Engineer: The target is ribosome-binding factor A from an Elusimicrobiota bacterium: MLSNCREIMKTSPYTRAQRIKSLLHREIAKLLYSMKDPRATNVTITEVKLSADLRDATVYYTVYDKNSLEQVKQMFESSKGYIRSKIAEKLALKHAIQLHFVFDKFLERSTNVLFILDKIKNEKDKR

The starting binder is a nanobody: QVQLVESGGGLVQAGDSLRVSCAGSGFTFSETPMGWFRQAPGKEREFVASINRRGGTLYADSVRGRFTISRDNAESMMYLQMNSLKPEDTAVYYCAALILGGGSSPAGPGLMYWGQGTQVTVSS

Co-folded model of the target and the binder:
């Protein structure tokens, strides 16, 4: 049912920019999940901001293990062309949106706290 | 699709109490770590409180003892009870949910969703 009705948004209050931002947020995370690069498993996408002209997107991320931050930065730099191409394919856009991956240093601790707290409880239950 | 909608903000006097609420839809609410963040004018968004799927809680030092986070999985609601409010608590309060990658599995990258925020103003 829901998958067959996923694009009934002609009456939606969303603007085109809001729809693209929402799709970028979800599709980038799905693409990172599907990559075979193990560095991508440590990443949380915290926010996507889209420019008014729809040409640039800033993708904020954090990592649950600070020791992997430099490796994650290198992964994004080496993969951003690939990611941009795949996203343009999925969104059927005339021009690929430029992606800027930015470490979210202000939310890093808070995101890790939510993730760490849940992980500790789950590991205790599995014993 | 994931939606988080906050409500219950308003103007109160110092020392008052206020409860803000967050309605979640489009995800498995009972399995999702959630939290409250706030952003005061001219400041960065900061952590306030979190609650995991089993009810475990964590609070920022500035609110511990005054604020209580809770969740009602049957109604897909999260709450923040704010007691002994101070002018320093004035901020937009945001609901957040951490959706771990791959749908139901915790493996892989995570995705943080945010509500639109509700304004809380505490006057002296």
């Amino acid at each position: 049912m829901l998958s067959n009705c996923r694009e009934i948004m002609k009456t939606s209050p969303y603007t085109r920019a809001q729809r693209i931002k929402s799709l970028l947020h979800r599709e980038i995370a799905k693409l990172l999940y599907s990559m075979k690069d193990p560095r991508a498993t440590n990443v949380t996408i915290t926010e996507v901001k889209l420019s008014a002209d729809l040409r640039d997107a800033t993708v904020y991320y954090t990592v649950y293990d600070k020791n992997s931050l430099e490796q994650v930065k290198q992964m994004f730099e080496s993969s951003k062309g690939y990611i941009r191409s795949k996203i343009a394919e999925k969104l059927a856009l005339k021009h690929a949106i430029q992606l800027h991956f930015v470490f979210d240093k202000f939310l890093e601790r808070s995101t890790n706290v939510l993730f760490i707290l849940d992980k500790i409880k789950n590991e205790k239950d599995k014993r | 699709q994931v939606q988080l909608v906050e409500s219950g903000g308003g103007l109160v006097q110092a020392g008052d109490s206020l409860r803000v609420s967050c309605a979640g839809s489009g995800f498995t609410f009972s399995e999702t770590p959630m939290g409250w963040f706030r952003q005061a004018p001219g400041k960065e968004r900061e952590f306030v409180a979190s609650i995991n799927r089993r009810g475990g809680t964590l609070y920022a030092d500035s609110v511990r003892g005054r604020f209580t986070i809770s969740r009602d999985n049957a109604e897909s609601m999260m709450y923040l009870q704010m007691n002994s409010l101070k002018p320093e608590d004035t901020a937009v309060y945001y609901c957040a949910a951490l959706i771990l990658g791959g749908g139901s599995s915790p493996a892989g990258p995570g995705l943080m969703y945010w509500g639109q925020g509700t304004q809380v103003t505490v006057s002296s």

What does the site look like?

Analyst: The structures and binding effects here all come from computation, not measurement. Numbering is sequential along each chain, without an antibody scheme. The binder's CDR3 hydrogen-bonds to the backbone of a target strand at Val43 and Ile45, and rests against a helix bearing His25, Ala29 and Tyr33. The framework and all three CDRs also meet a helical stretch of the target running from Leu107 to Asp125.

Engineer: The first round is L58I in CDR2, where leucine touches the target's Val113. Is binding enhanced?

Analyst: No, predicted binding is essentially unaltered. Isoleucine keeps that contact and reaches the target's Leu117, but such similar hydrophobic side chains may be interchangeable here. Leu58 stays.

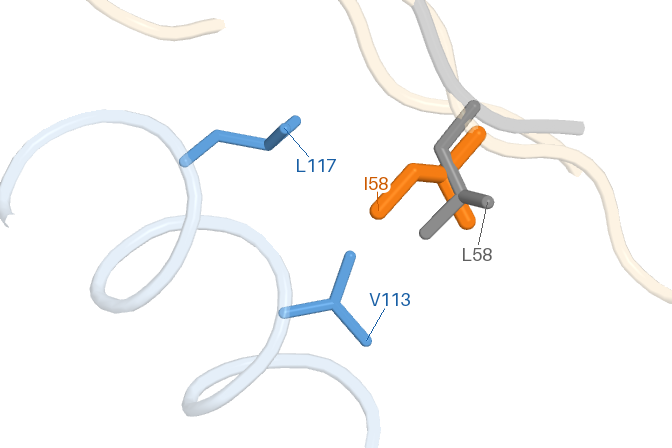
L58I beside target Val113 and Leu117, with the old side chain gray, the new one orange and target residues blue. Here and below, any dashes link polar atoms that lie close in one sampled model; the description keeps to bonds found in a majority of the models.

Engineer: Gly101 in CDR3 only grazes the target's Tyr33. How does G101A alter the interaction?

Analyst: The predicted interaction is enhanced. The new methyl group sits against the target's Ala29, probably burying some hydrophobic helix surface. G101A enters the working design.

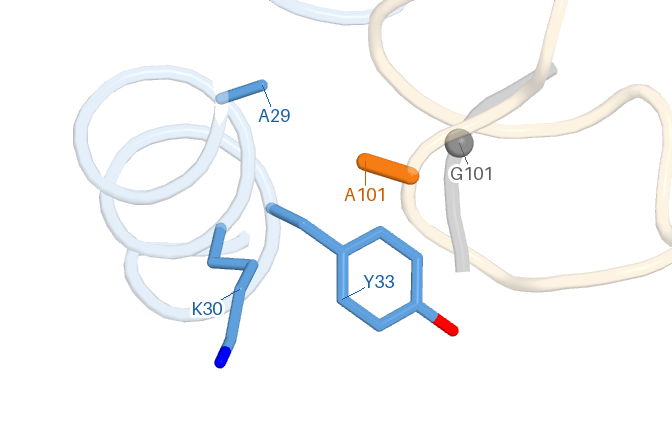
G101A with target Ala29, Lys30 and Tyr33.

Engineer: On that background, binder Leu58 still touches the target's Val113. Will L58I now let the binder engage more strongly?

Analyst: No, it is expected to engage about as strongly. Isoleucine again adds the target's Leu117, while framework Phe37 loses contact with the target's Leu114. The mutation is left out.

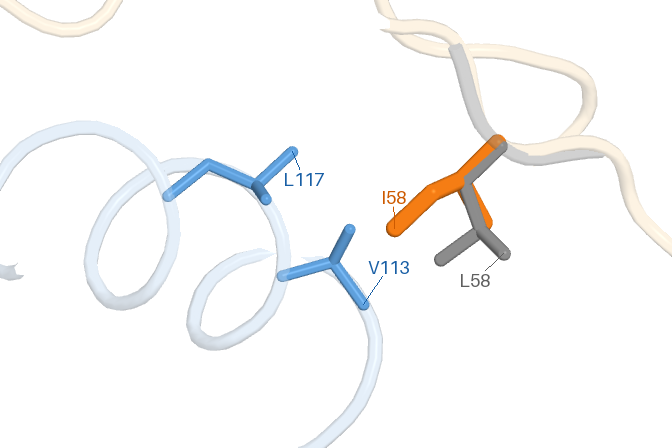
L58I with target Val113 and Leu117.

Engineer: In the working design, CDR3's Leu100 has no consistent target contact. How does L100F alter recognition?

Analyst: Predicted recognition improves. Phenylalanine lies against the target's Phe115, which leucine touches in the starting model. A broad aromatic ring plausibly holds that contact more steadily. Phe100 is carried forward.

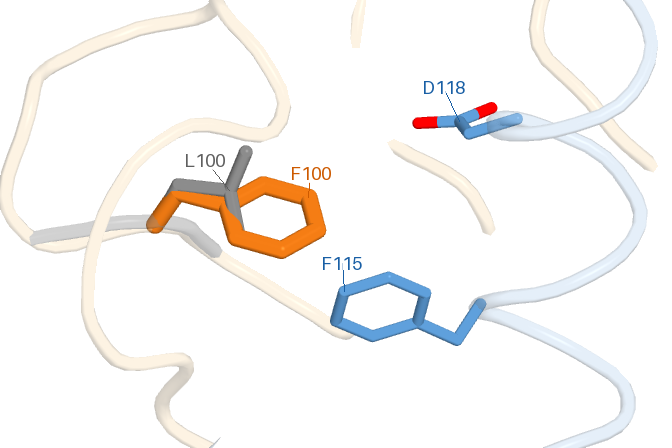
L100F with target Phe115 and Asp118.

Engineer: Would F100Y, adding a hydroxyl to that ring beside the target's Phe115, make the binder better?

Analyst: Probably not; it looks unchanged in the predictions. Tyrosine retains the ring contact and hydrogen-bonds to the target's Asp118. That bond may only repay the cost of taking both polar groups out of water. Phe100 remains.

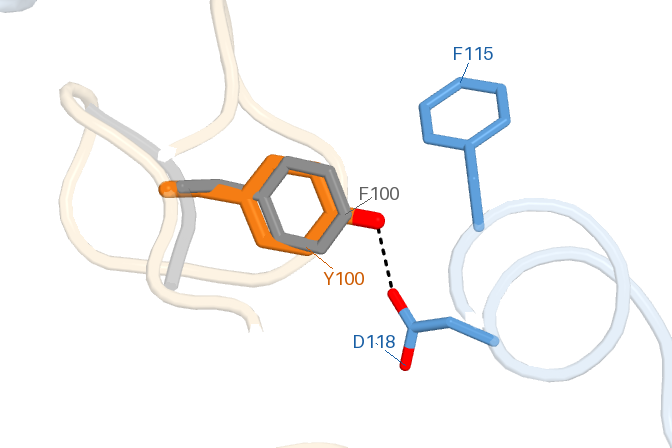
F100Y with target Phe115 and Asp118.

Engineer: Tyr113 in CDR3 leans on the target's His25. Is binding enhanced by Y113L?

Analyst: No, predicted binding is diminished. Leucine finds no lasting partner. Elsewhere, binder Pro106 gains the target's Phe115, and binder Phe47 loses the target's Ser110. The tyrosine ring probably supplies the reach and flat face that His25 needs, and it is retained.

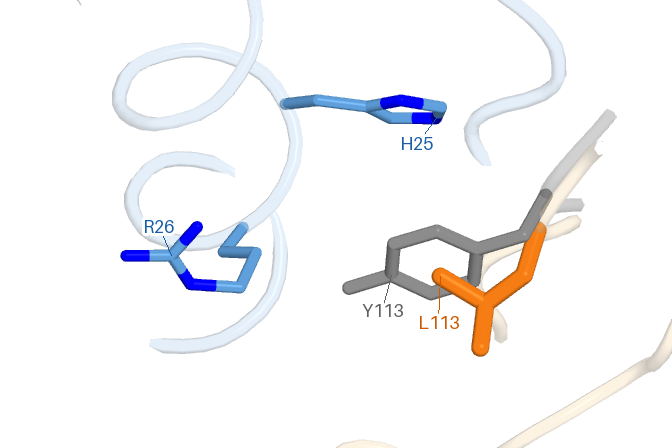
Y113L with target His25 and Arg26.

Engineer: Binder Leu58 now contacts the target's Val113 and Leu117, and binder Ala101 the target's Ala29 and Tyr33. Tell me how L58Y/A101V alters the interaction.

Analyst: The modelled interaction is enhanced. Tyr58 keeps the same partners, and Val101 adds the target's Lys30. Binder Asn52 and Leu111 lose their packing with the target's Leu117 and Ile45, respectively, and binder Arg53 loses a salt bridge to the target's Asp118. Fuller packing against the helices may outweigh those losses, though neither mutation can be credited alone. Both join the working design.

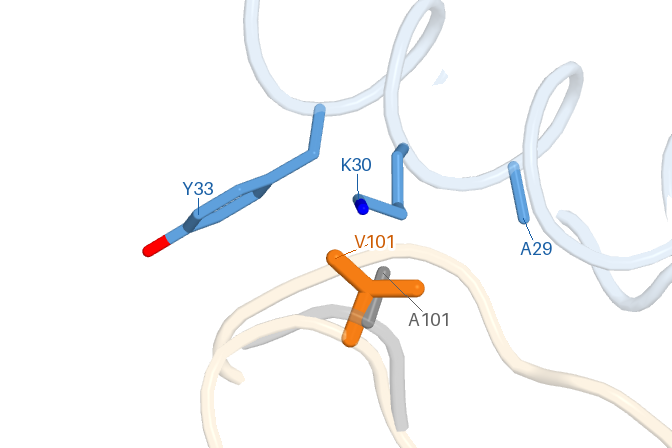
A101V with target Ala29, Lys30 and Tyr33.

Engineer: CDR3's Met112 touches the target's Thr46, and its backbone hydrogen-bonds to the target's His25 and Ile45. Will M112L give stronger engagement?

Analyst: No, computed engagement is about as strong. Leucine preserves all of those contacts, and binder Leu111 regains Ile45. This position seems to work largely through its backbone, which either residue supplies. Met112 stays.

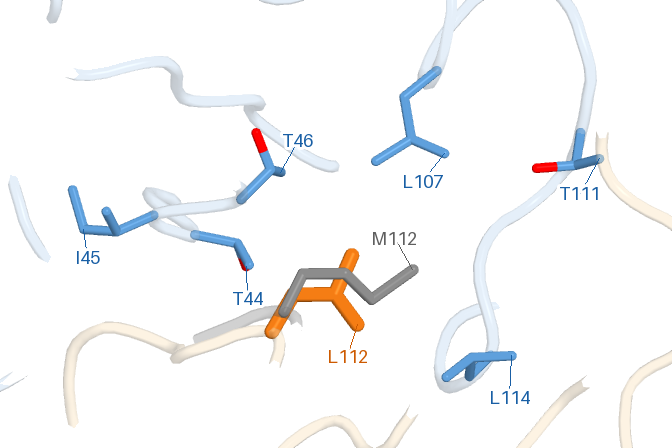
M112L with target Thr44, Ile45, Thr46, Leu107, Thr111 and Leu114.

Engineer: Asn52 in CDR2 just brushes the target's Leu117, Asp118 and Lys121. What does N52T do to recognition?

Analyst: Predicted recognition is unchanged. Threonine settles against Asp118, but one small polar residue apparently serves as well as the other. The working design keeps Asn52.

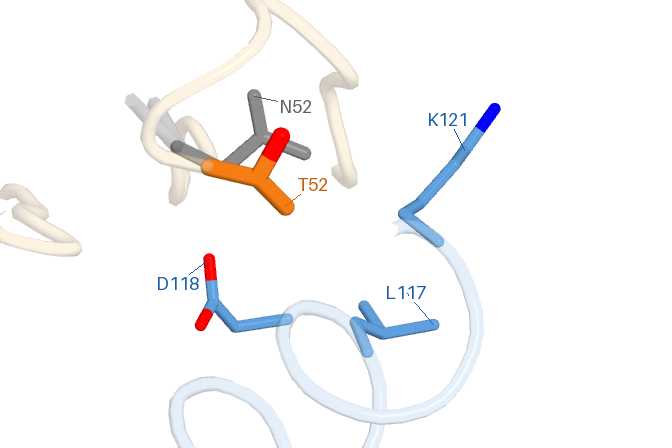
N52T with target Leu117, Asp118 and Lys121.

Engineer: Gly110 in CDR3 pairs backbone to backbone with the target's Val43 and Ile45. Would G110T make the binder better?

Analyst: Probably not; the prediction looks worse. The pairing survives, threonine hydrogen-bonds to the target's Thr44, and binder Arg53 and Leu111 recover their lost contacts. None of that explains the decline. Perhaps the loop needs a backbone shape or close approach that comes most easily to glycine. Gly110 stays.

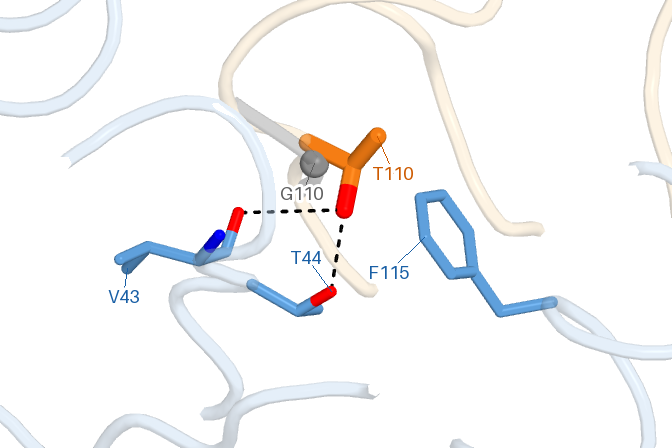
G110T with target Val43, Thr44 and Phe115.

Engineer: Pro33 in CDR1 rests against the target's Asp118. Does P33S enhance binding?

Analyst: No, computed binding is essentially unaltered. Serine trades the packing for a hydrogen bond to Asp118, seemingly an even exchange. Pro33 is kept.

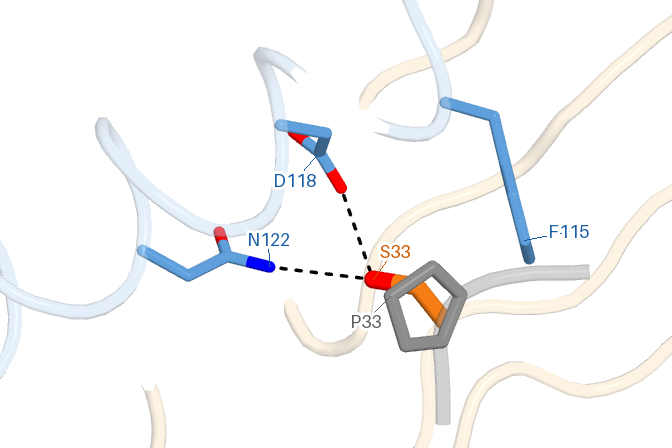
P33S with target Phe115, Asp118 and Asn122.

Engineer: In CDR3, Gly102 scarcely reaches the target's Tyr33, while Gly110 pairs with the strand. How does G102D/G110E alter the interaction?

Analyst: The predicted interaction is greatly diminished. Asp102 packs against and hydrogen-bonds to Tyr33, and Glu110 does likewise with the target's Thr44 while keeping the backbone pairing. Partly burying two charges or losing glycine's flexibility could cost more than these contacts return, but the mutations' effects cannot be separated. Neither is adopted.

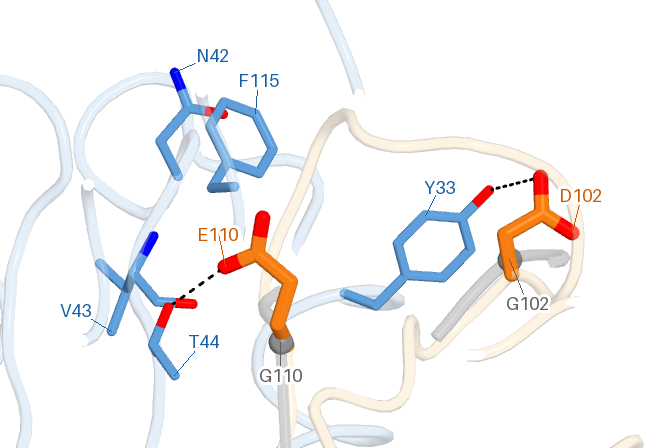
G102D/G110E with target Tyr33, Asn42, Val43, Thr44 and Phe115.

Engineer: Binder Val101 nestles among the target's Ala29, Lys30 and Tyr33. Will V101R let the binder engage more strongly?

Analyst: No, it is predicted to engage far less strongly. Arginine keeps Lys30 and Tyr33 but loses Ala29, although binder Leu111 regains the target's Ile45. A long, positive side chain probably suits this small hydrophobic patch poorly, especially beside a lysine. Val101 remains.

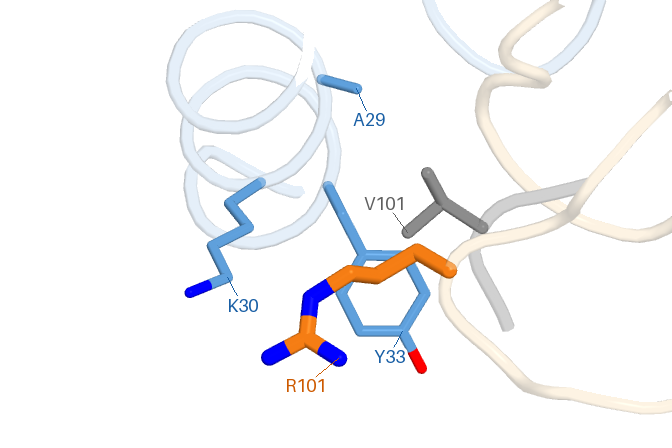
V101R with target Ala29, Lys30 and Tyr33.

Engineer: Starting from the same valine and its contacts, how does V101N alter recognition?

Analyst: Predicted recognition worsens sharply. Asparagine still touches the target's Ala29, Lys30 and Tyr33, while binder Leu111 loses the target's Arg26. Since asparagine is near valine in size, polarity is the likely problem, which fits arginine too. Valine stays.

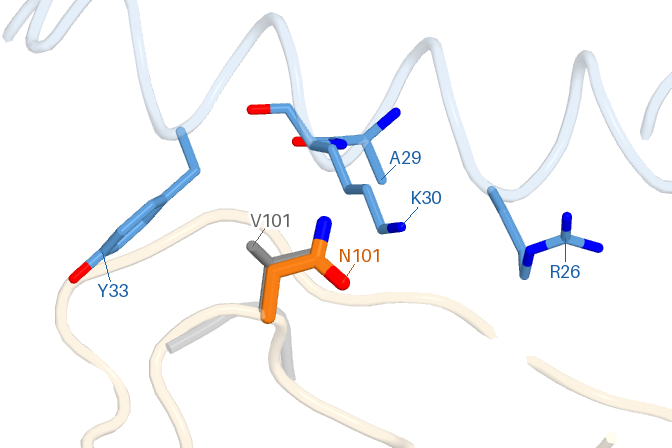
V101N with target Arg26, Ala29, Lys30 and Tyr33.

Engineer: CDR3's Ser105 skims the target's Asn122, and binder Gly110 bonds to the strand's Val43 and Ile45. Would S105N/G110L make the binder better?

Analyst: Probably not; it looks worse as modelled. Asn105 only grazes the target's Tyr33. Leu110 keeps the backbone bonds and meets the target's Thr44 and Phe115, and binder Leu111 regains Ile45. Losing glycine is a plausible cause, given G110T, but S105N may contribute. Both are dropped.

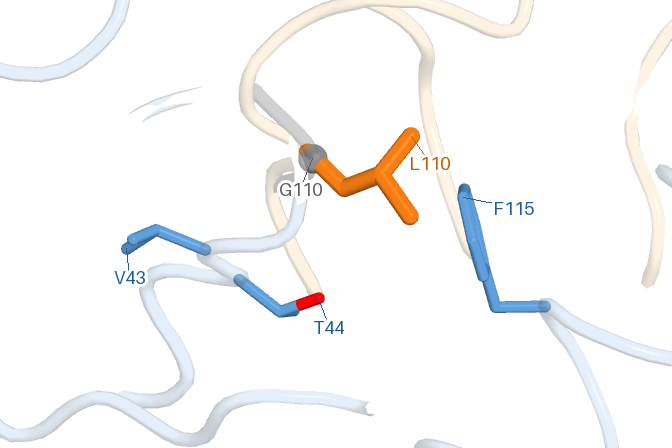
G110L with target Val43, Thr44 and Phe115.

Engineer: Which design comes out best overall?

Analyst: The one carrying L58Y/L100F/G101V relative to the start: QVQLVESGGGLVQAGDSLRVSCAGSGFTFSETPMGWFRQAPGKEREFVASINRRGGTYYADSVRGRFTISRDNAESMMYLQMNSLKPEDTAVYYCAALIFVGGSSPAGPGLMYWGQGTQVTVSS

It is predicted to be a far better binder than the starting nanobody, with moderate confidence in the modelled interface.

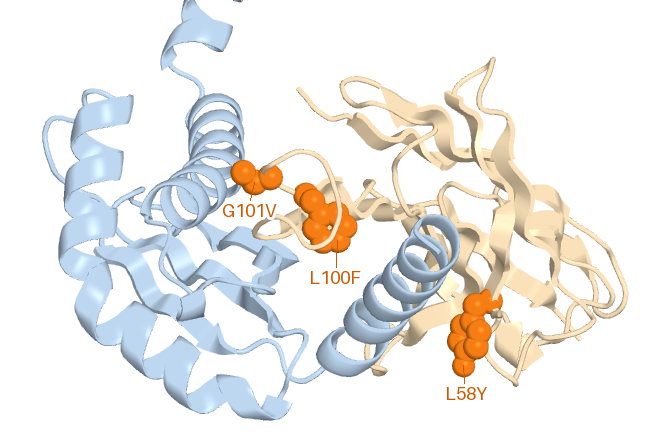
The final complex, with the target pale blue, the binder pale orange and side chains that differ from the start as orange spheres.

Engineer: What does this target want from a binder?

Analyst: The predictions favor a CDR3 whose backbone pairs with the target strand through positions 110 and 112, with glycine at 110. Around it, they favor a compact hydrophobic residue at 101 against the target's Ala29, Lys30 and Tyr33, and aromatic rings at 100 and 113 facing the target's Phe115 and His25, respectively. Binder Phe37 and Trp114 cover hydrophobic parts of the long helix, as does Tyr58, whose separate benefit is unknown. Binder Arg53 and Arg54 hold its polar end at the target's Asn122 and Asp125.

They disfavor polar or charged residues at binder position 101, leucine at 113 and replacing Gly110. New side-chain hydrogen bonds bring no predicted gain in these rounds; the gains accompany nonpolar and aromatic packing against the helices.